# Exploring a minibinder for a uracil-DNA glycosylase-like protein

The target is a bacterial uracil-DNA glycosylase-like domain-containing protein.

Target sequence: MTRKASFPPVVAADTSLMILGSLPGERSLAEARYYAHPQNRFWHLVGHAIGTELYAIPYEQRLATLLDHGIGLWDVIGSASRANSSLDAAIRDIAPNPLADLAATLPRLRAVAFNGATAARIGQPLLAGSNLALLPLPSSSPAYASMSLAEKERRWRAVGKFVGRRLPAPPQQSI

Starting binder: SLDVTEVFMKAIMGDLLSDEERDLMKSFYKLLEKSPEGLRKKLGIKSDSVFDIVKDILIEMFAPH

Backbone model:
């Protein structure tokens, strides 16, 4: 009987937005990388929202780029077991992450976005007493194909209000 | 044969479902549209919060928006 566990949070002291999924999929667990499945549109959707082509750079640089924009990553589920025979028991056995405790360590945090309906259903009650903006987003997973990519892009733009500095204004175009 | 619990746990994780797994989930969505309590009974779900998660998954996968 094997429990699956989510990754540690990716945060910095100036993180202003957390994006939380439910639990890493099998490809992500195998590669030890957030959103590793090539059909998952997470990197496209978040990159589109902050104006950066994240697929064009190596994974570790993607994480650094998110942190530079004030974006942190985690999941709402800390662990889950695959051994339960009934669906009711399997879902009740889910052990959530301590979202409020993490949020309390992040003095600049303004919002928490939930990647998918399951993440939102589990995560929103865990933060209900906070002053944070809670943003349910359509899932980036290809398993949730009823919404078009263009509509997901439109919905995911909501995170842009809560990122840190978008881009510095370099003096190259002083005319 | 397909294990219903495993299929829903794959969907929770955001894993890609096979065509057979997706067809099974679509059959549950069709039953949800007809009779939510019929689906709840078929899946053996006693907890309201568990059933809310199940409904959210099926609606996200198959409901028109």
């Amino acid at each position: 009987m094997t429990r699956k566990a989510s990754f540690p949070p990716v945060v910095a002291a100036d993180t202003s937005l957390m994006i939380l999924g439910s639990l890493p999929g099998e490809r992500s667990l195998a590669e030890a990388r957030y959103y590793a499945h090539p059909q998952n549109r997470f990197w496209h959707l978040v990159g589109h929202a902050i104006g950066t082509e994240l697929y064009a750079i190596p994974y570790e640089q993607r994480l650094a780029t998110l942190l530079d924009h004030g974006i942190g990553l985690w999941d709402v589920i800390g662990s889950a077991s695959r051994a339960n025979s009934s669906l009711d028991a399997a879902i009740r056995d889910i052990a959530p992450n301590p979202l409020a405790d993490l949020a309390a360590t992040l003095p600049r945090l303004r919002a928490v976005a939930f990647n998918g309906a399951t993440a939102a259903r589990i995560g929103q009650p865990l933060l209900a007493g906070s002053n944070l903006a809670l943003l349910p987003l359509p899932s980036s997973s290809p398993a949730y194909a009823s919404m078009s990519l263009a509509e997901k892009e439109r919905r995911w733009r909501a995170v842009g209000k809560f990122v840190g500095r978008r881009l510095p204004a370099p003096p190259q175009q002083s005319i | 044969s397909l294990d219903v619990t495993e299929v829903f746990m794959k969907a929770i994780m955001g894993d890609l479902l096979s065509d057979e797994e997706r067809d099974l989930m679509k059959s549950f969505y069709k039953l949800l549209e007809k009779s939510p309590e019929g689906l709840r009974k078929k899946l053996g779900i006693k907890s309201d919060s568990v059933f809310d998660i199940v409904k959210d998954i099926l609606i996200e996968m198959f409901a028109p928006h």

Every structure and binding outcome here is a computational prediction, not a measurement.

## I12F and G14Y

Problem: Is complex formation favoured or disfavoured by I12F with G14Y?

Solution: Strongly disfavoured, the prediction says. In the binder's first helix, Phe12 finds new hydrophobic neighbours but loses Ile12's backbone hydrogen bond to target Ser22. In the following loop, Tyr14 makes extensive contacts but loses Gly14's backbone bond to target Ser141. Either bulky ring could be responsible.

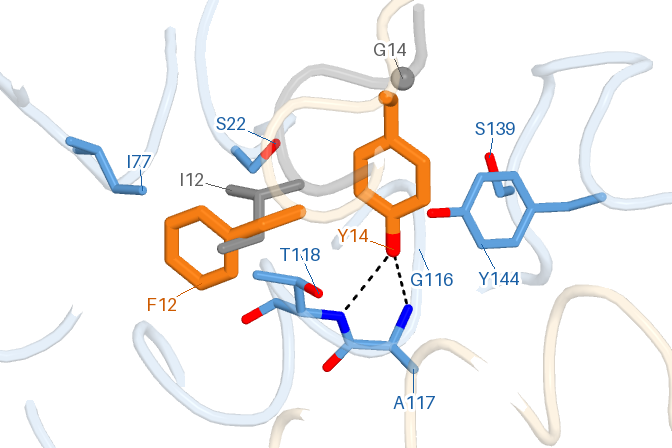
I12F and G14Y near target Ser22, Thr118 and Tyr144, with old side chains gray, new ones orange and target residues blue. The close-ups each come from a single predicted structure, whose polar contacts are dashed; a bond that most other predictions lack is treated as absent in the text.

## I12V

Problem: I12V: keep or toss?

Solution: Toss; predicted binding worsens sharply. Ile12 packs against target Ile91 and Thr118 and bonds to Ser22, whereas the shorter valine holds no lasting contact. Binder Gly14 also loses its bond to target Ser141, suggesting that isoleucine helps seat the adjoining loop.

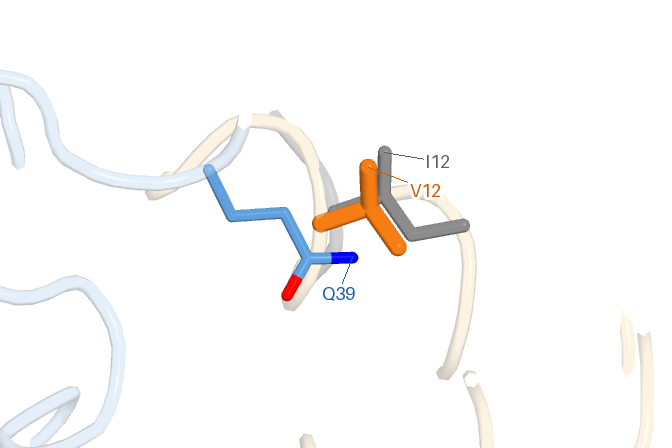
I12V with target Gln39, the old binder overlaid on the new pose.

## I53V

Problem: Which binds more strongly, I53V or the best design so far?

Solution: The existing design, by a wide predicted margin. Ile53, in the binder's fourth helix, rests against target Ile91 and Ile122. With valine, no reliable pose emerges, so this hydrophobic patch may need isoleucine's exact shape.

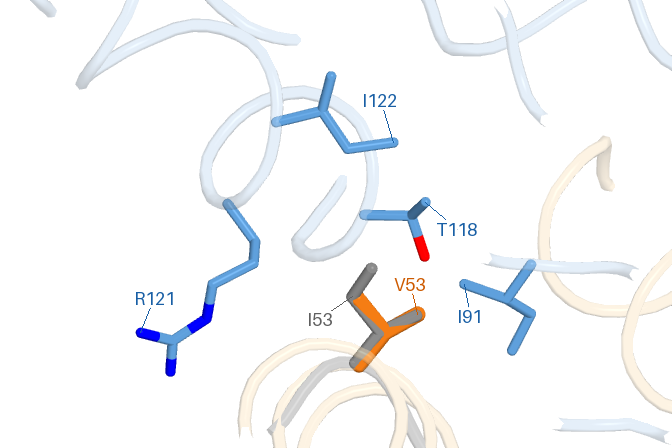
I53V overlaid on the earlier pose, beside target Ile91 and Ile122.

## M9I and I53K

Problem: Is M9I with I53K predicted to strengthen or weaken binding?

Solution: To weaken it greatly. Binder Met9 originally touches target Ala90, but this variant has no dependable pose. Lysine's charge plausibly clashes with the greasy surroundings of Ile53, though the effect of M9I cannot be separated.

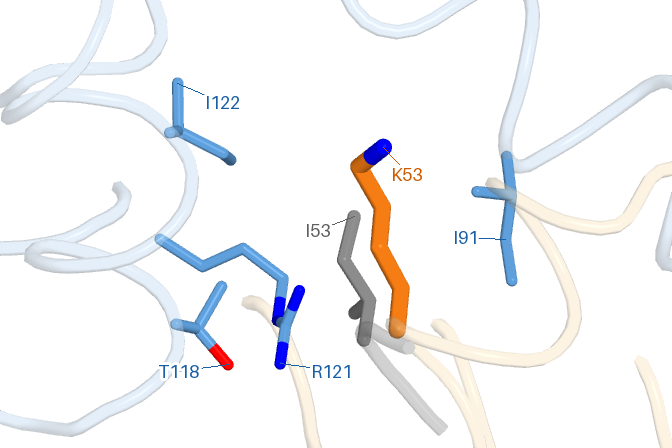
I53K near target Ile91, Arg121 and Ile122.

## E60Q

Problem: Does E60Q favour or disfavour the complex?

Solution: Neither; predicted binding is about the same, and Glu60 stays. This fourth-helix residue hydrogen-bonds to target Ala117, Ser139 and Ser146. Glutamine retains only the bond to Ala117's backbone, while still packing against Ala117 and Tyr144. The negative charge appears dispensable.

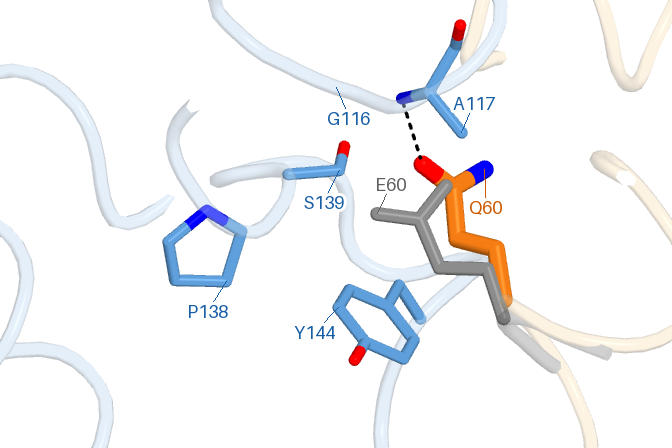
E60Q near target Ala117, Ser139 and Tyr144.

## I53A

Problem: Keep or toss I53A?

Solution: Toss; modelled binding falls steeply. Alanine gives up the packing against target Ile91 and Ile122 and merely grazes Arg121, which binder Asp52 stops packing against. A methyl group seems too small to cover the patch.

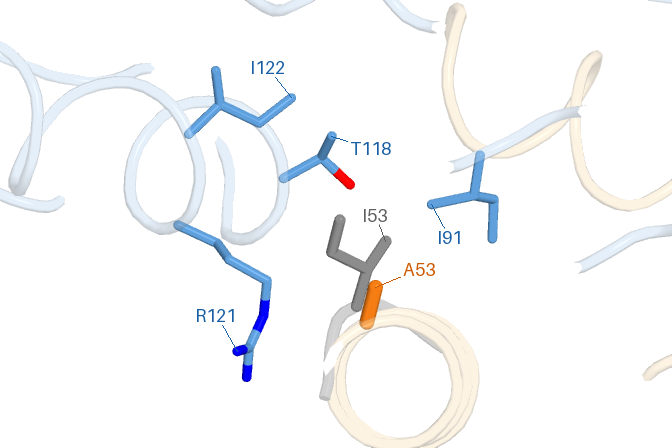
I53A near target Ile91, Arg121 and Ile122.

## E60R

Problem: How does E60R rank against the best design so far?

Solution: It is predicted to bind far more weakly. Arginine still lies against target Ala117 and Tyr144 but makes none of Glu60's hydrogen bonds. Glutamate and glutamine can both accept a bond from a backbone NH, and arginine's side chain cannot, which may explain the difference.

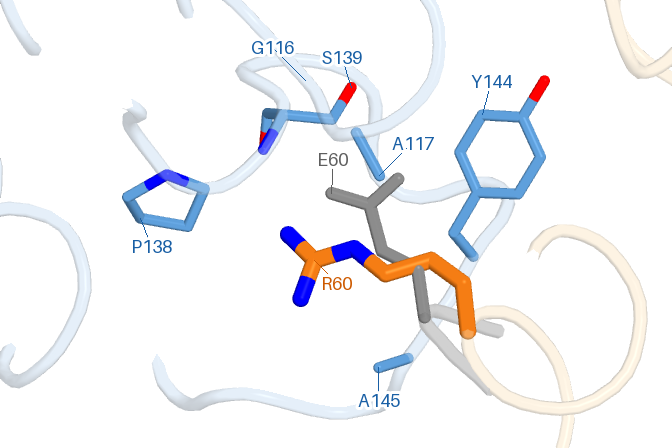
E60R near target Ala117, Ser139 and Tyr144.

## S1Q and E33K

Problem: Should S1Q with E33K strengthen or weaken predicted binding?

Solution: Strengthen it, and both replacements carry forward. Neither the binder's first residue nor position 33, in its second helix, holds a steady target contact before or after. Binder His65 gains a hydrogen bond to target Ser146, but the contacts do not explain how either replacement helps.

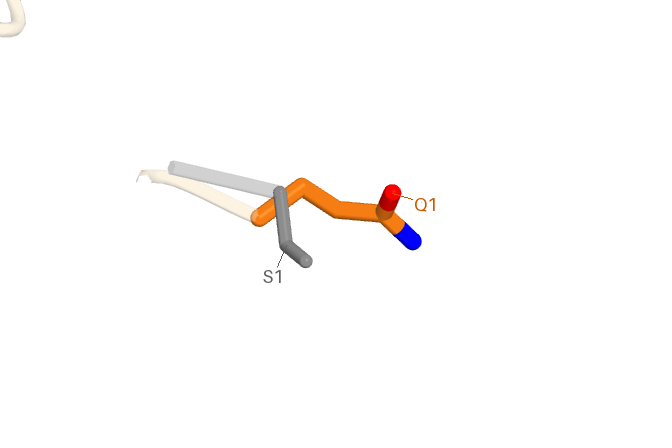
S1Q, with no target residue close enough to draw.

## D56N

Problem: Is complex formation favoured or disfavoured by D56N?

Solution: Heavily disfavoured in the model. Asp56, in the binder's fourth helix, forms a salt bridge with target Arg121. Neutral asparagine only brushes Arg121 and Ala117, the pose shifts, and binder Gly14 loses its bond to target Ser141. Since the side chains are similar in size, the missing charge is the likely cause.

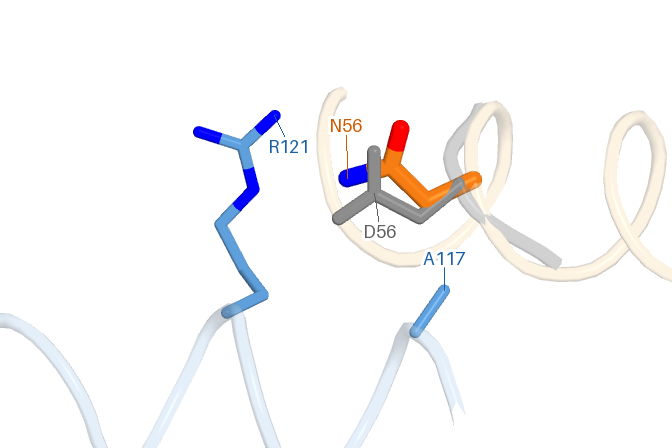
D56N near target Ala117 and Arg121.

## M9F

Problem: M9F: keep or toss?

Solution: Keep; predicted binding improves, making this the best design so far. Met9, in the binder's first helix, only skims target Ala80, Ala90 and Ile91. Phenylalanine packs against Arg82, Ala90, Ile91 and Ile94, its broad ring apparently filling space that methionine leaves open. Binder Met13 also gains a backbone-to-backbone hydrogen bond with target Gly25, although binder Ile12 loses touch with target Ile91.

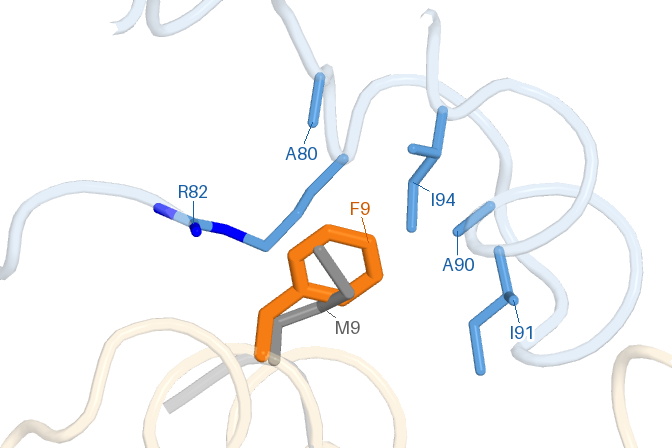
M9F among target Arg82, Ala90, Ile91 and Ile94.

## E60F

Problem: Which binds more strongly, E60F or the best design so far?

Solution: The existing design is predicted to be much stronger. Phenylalanine preserves packing on target Ala117 and Tyr144 and the backbone bond to Ser146, but cannot bond to Ala117 or Ser139. Binder Ala11 and Met13 lose backbone bonds too. As with arginine, packing seems a poor substitute for a hydrogen-bond acceptor.

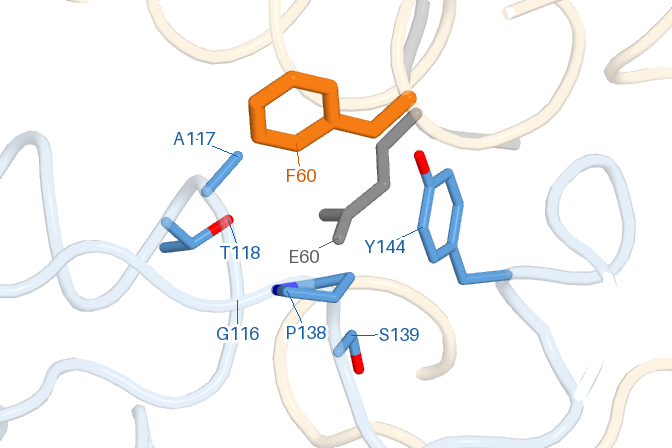
E60F near target Ala117, Ser139 and Tyr144.

## D56E and F62R

Problem: Is D56E with F62R expected to strengthen or weaken binding?

Solution: To weaken it severely, with no trustworthy pose. Beforehand, binder Asp56 pairs with target Arg121, while fourth-helix Phe62 hardly reaches target Ser146. Glutamate keeps the charge but may be too long, or losing Phe62 may unsettle the binder itself.

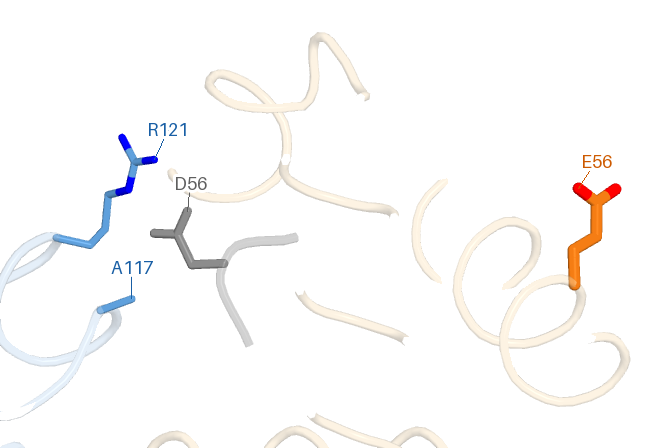
D56E overlaid on the earlier pose, near target Ala117 and Arg121.

## V50A and I57S

Problem: Do V50A and I57S together favour or disfavour the complex?

Solution: They are predicted to disfavour it. Binder Val50 packs against target Asp88, Ile91 and Arg92, but alanine reaches only Ile91. Further along the fourth helix, Ser57 trades Ile57's faint contacts for a hydrogen bond to target Tyr144. Binder Ile53 also leaves target Ile91, so lost packing probably outweighs the new bond.

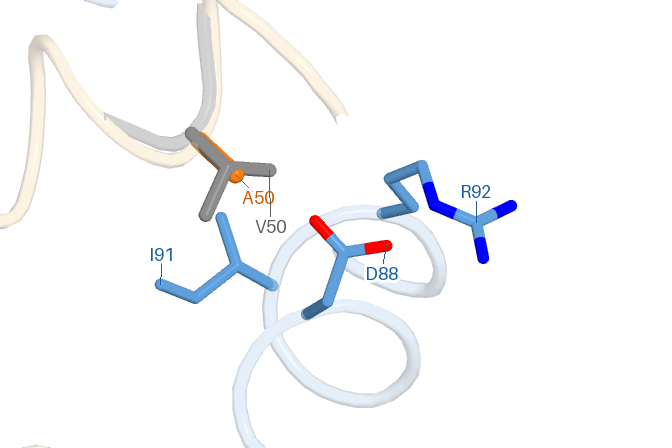
V50A near target Asp88, Ile91 and Arg92.

## I53Y and D56Y

Problem: Keep or toss I53Y with D56Y?

Solution: Toss; computed binding is far worse. Binder Tyr53 still contacts target Ile91 and Ile122, and both tyrosines lean on Arg121, but Asp56's salt bridge is gone. Binder Phe9 also loses target Ile91. Missing charge and added bulk may both contribute.

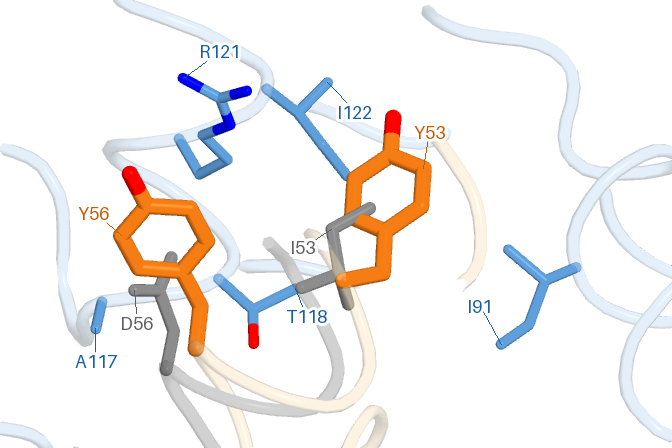
I53Y and D56Y near target Ile91, Arg121 and Ile122.

## I12L and D56G

Problem: How does I12L with D56G rank against the best design so far?

Solution: Far below it in predicted binding. Binder Leu12 keeps the contacts with target Ser22 and Thr118 and adds Ile77, but Gly56 forfeits the Arg121 salt bridge, and binder Phe9 loses target Ile91 and Ile94. Given D56N, the lost charge could suffice, leaving leucine's own effect uncertain.

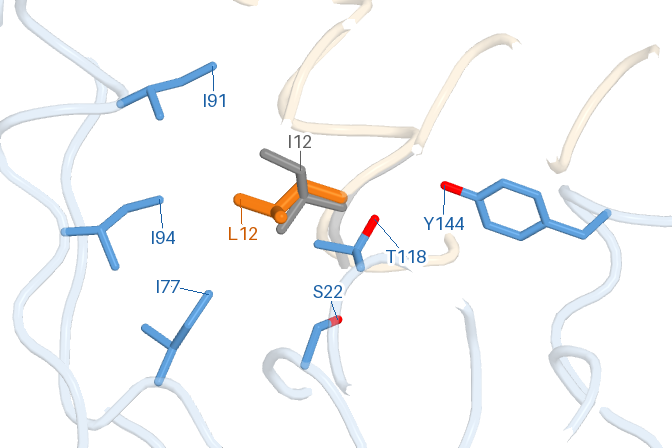
I12L near target Ser22, Ile77 and Thr118.

## F9M and L43R

Problem: Is F9M with L43R predicted to strengthen or weaken binding?

Solution: To weaken it greatly. Binder Met9 only grazes target Ala90 and Ile91, surrendering the ring's broad packing. In the binder's third helix, Arg43 loses Leu43's light contact with target Leu87. Undoing M9F probably hurts, and arginine may add to the cost.

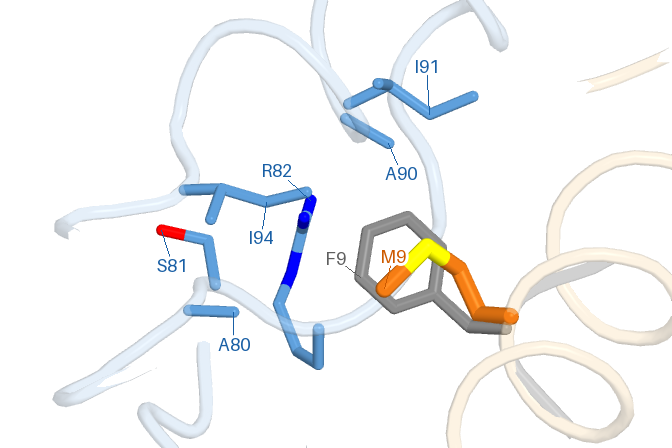
F9M near target Arg82, Ala90, Ile91 and Ile94.

## What this target wants

The best design overall carries S1Q, M9F and E33K. It is predicted to bind far better than the starting binder, with a confidently modelled interface.

Final binder: QLDVTEVFFKAIMGDLLSDEERDLMKSFYKLLKKSPEGLRKKLGIKSDSVFDIVKDILIEMFAPH

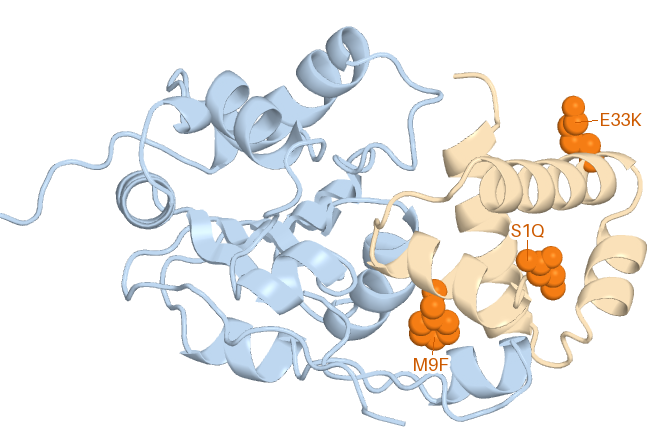
The final complex, with the target pale blue, the binder pale orange and the changed side chains as orange spheres.

The predictions favour well-fitted hydrophobic side chains around target Ile91: an aromatic ring at binder position 9, isoleucine at 53 and probably valine at 50. They also favour isoleucine at binder position 12, against target Thr118, and intact backbone bonds from binder Ile12, Met13 and Gly14 to target Ser22, Gly25 and Ser141.

Among polar contacts, they favour aspartate at binder position 56, paired with target Arg121, and an acceptor at 60, either glutamate or glutamine, for the backbone of target Ala117. Binder Gln1 and Lys33 help as a pair for unclear reasons.

The changes to avoid, on these predictions, are shortening binder Ile12 or Ile53, neutralising Asp56, and placing arginine or phenylalanine at 60. Extra bulk offers little promise when it costs a backbone bond or the salt bridge.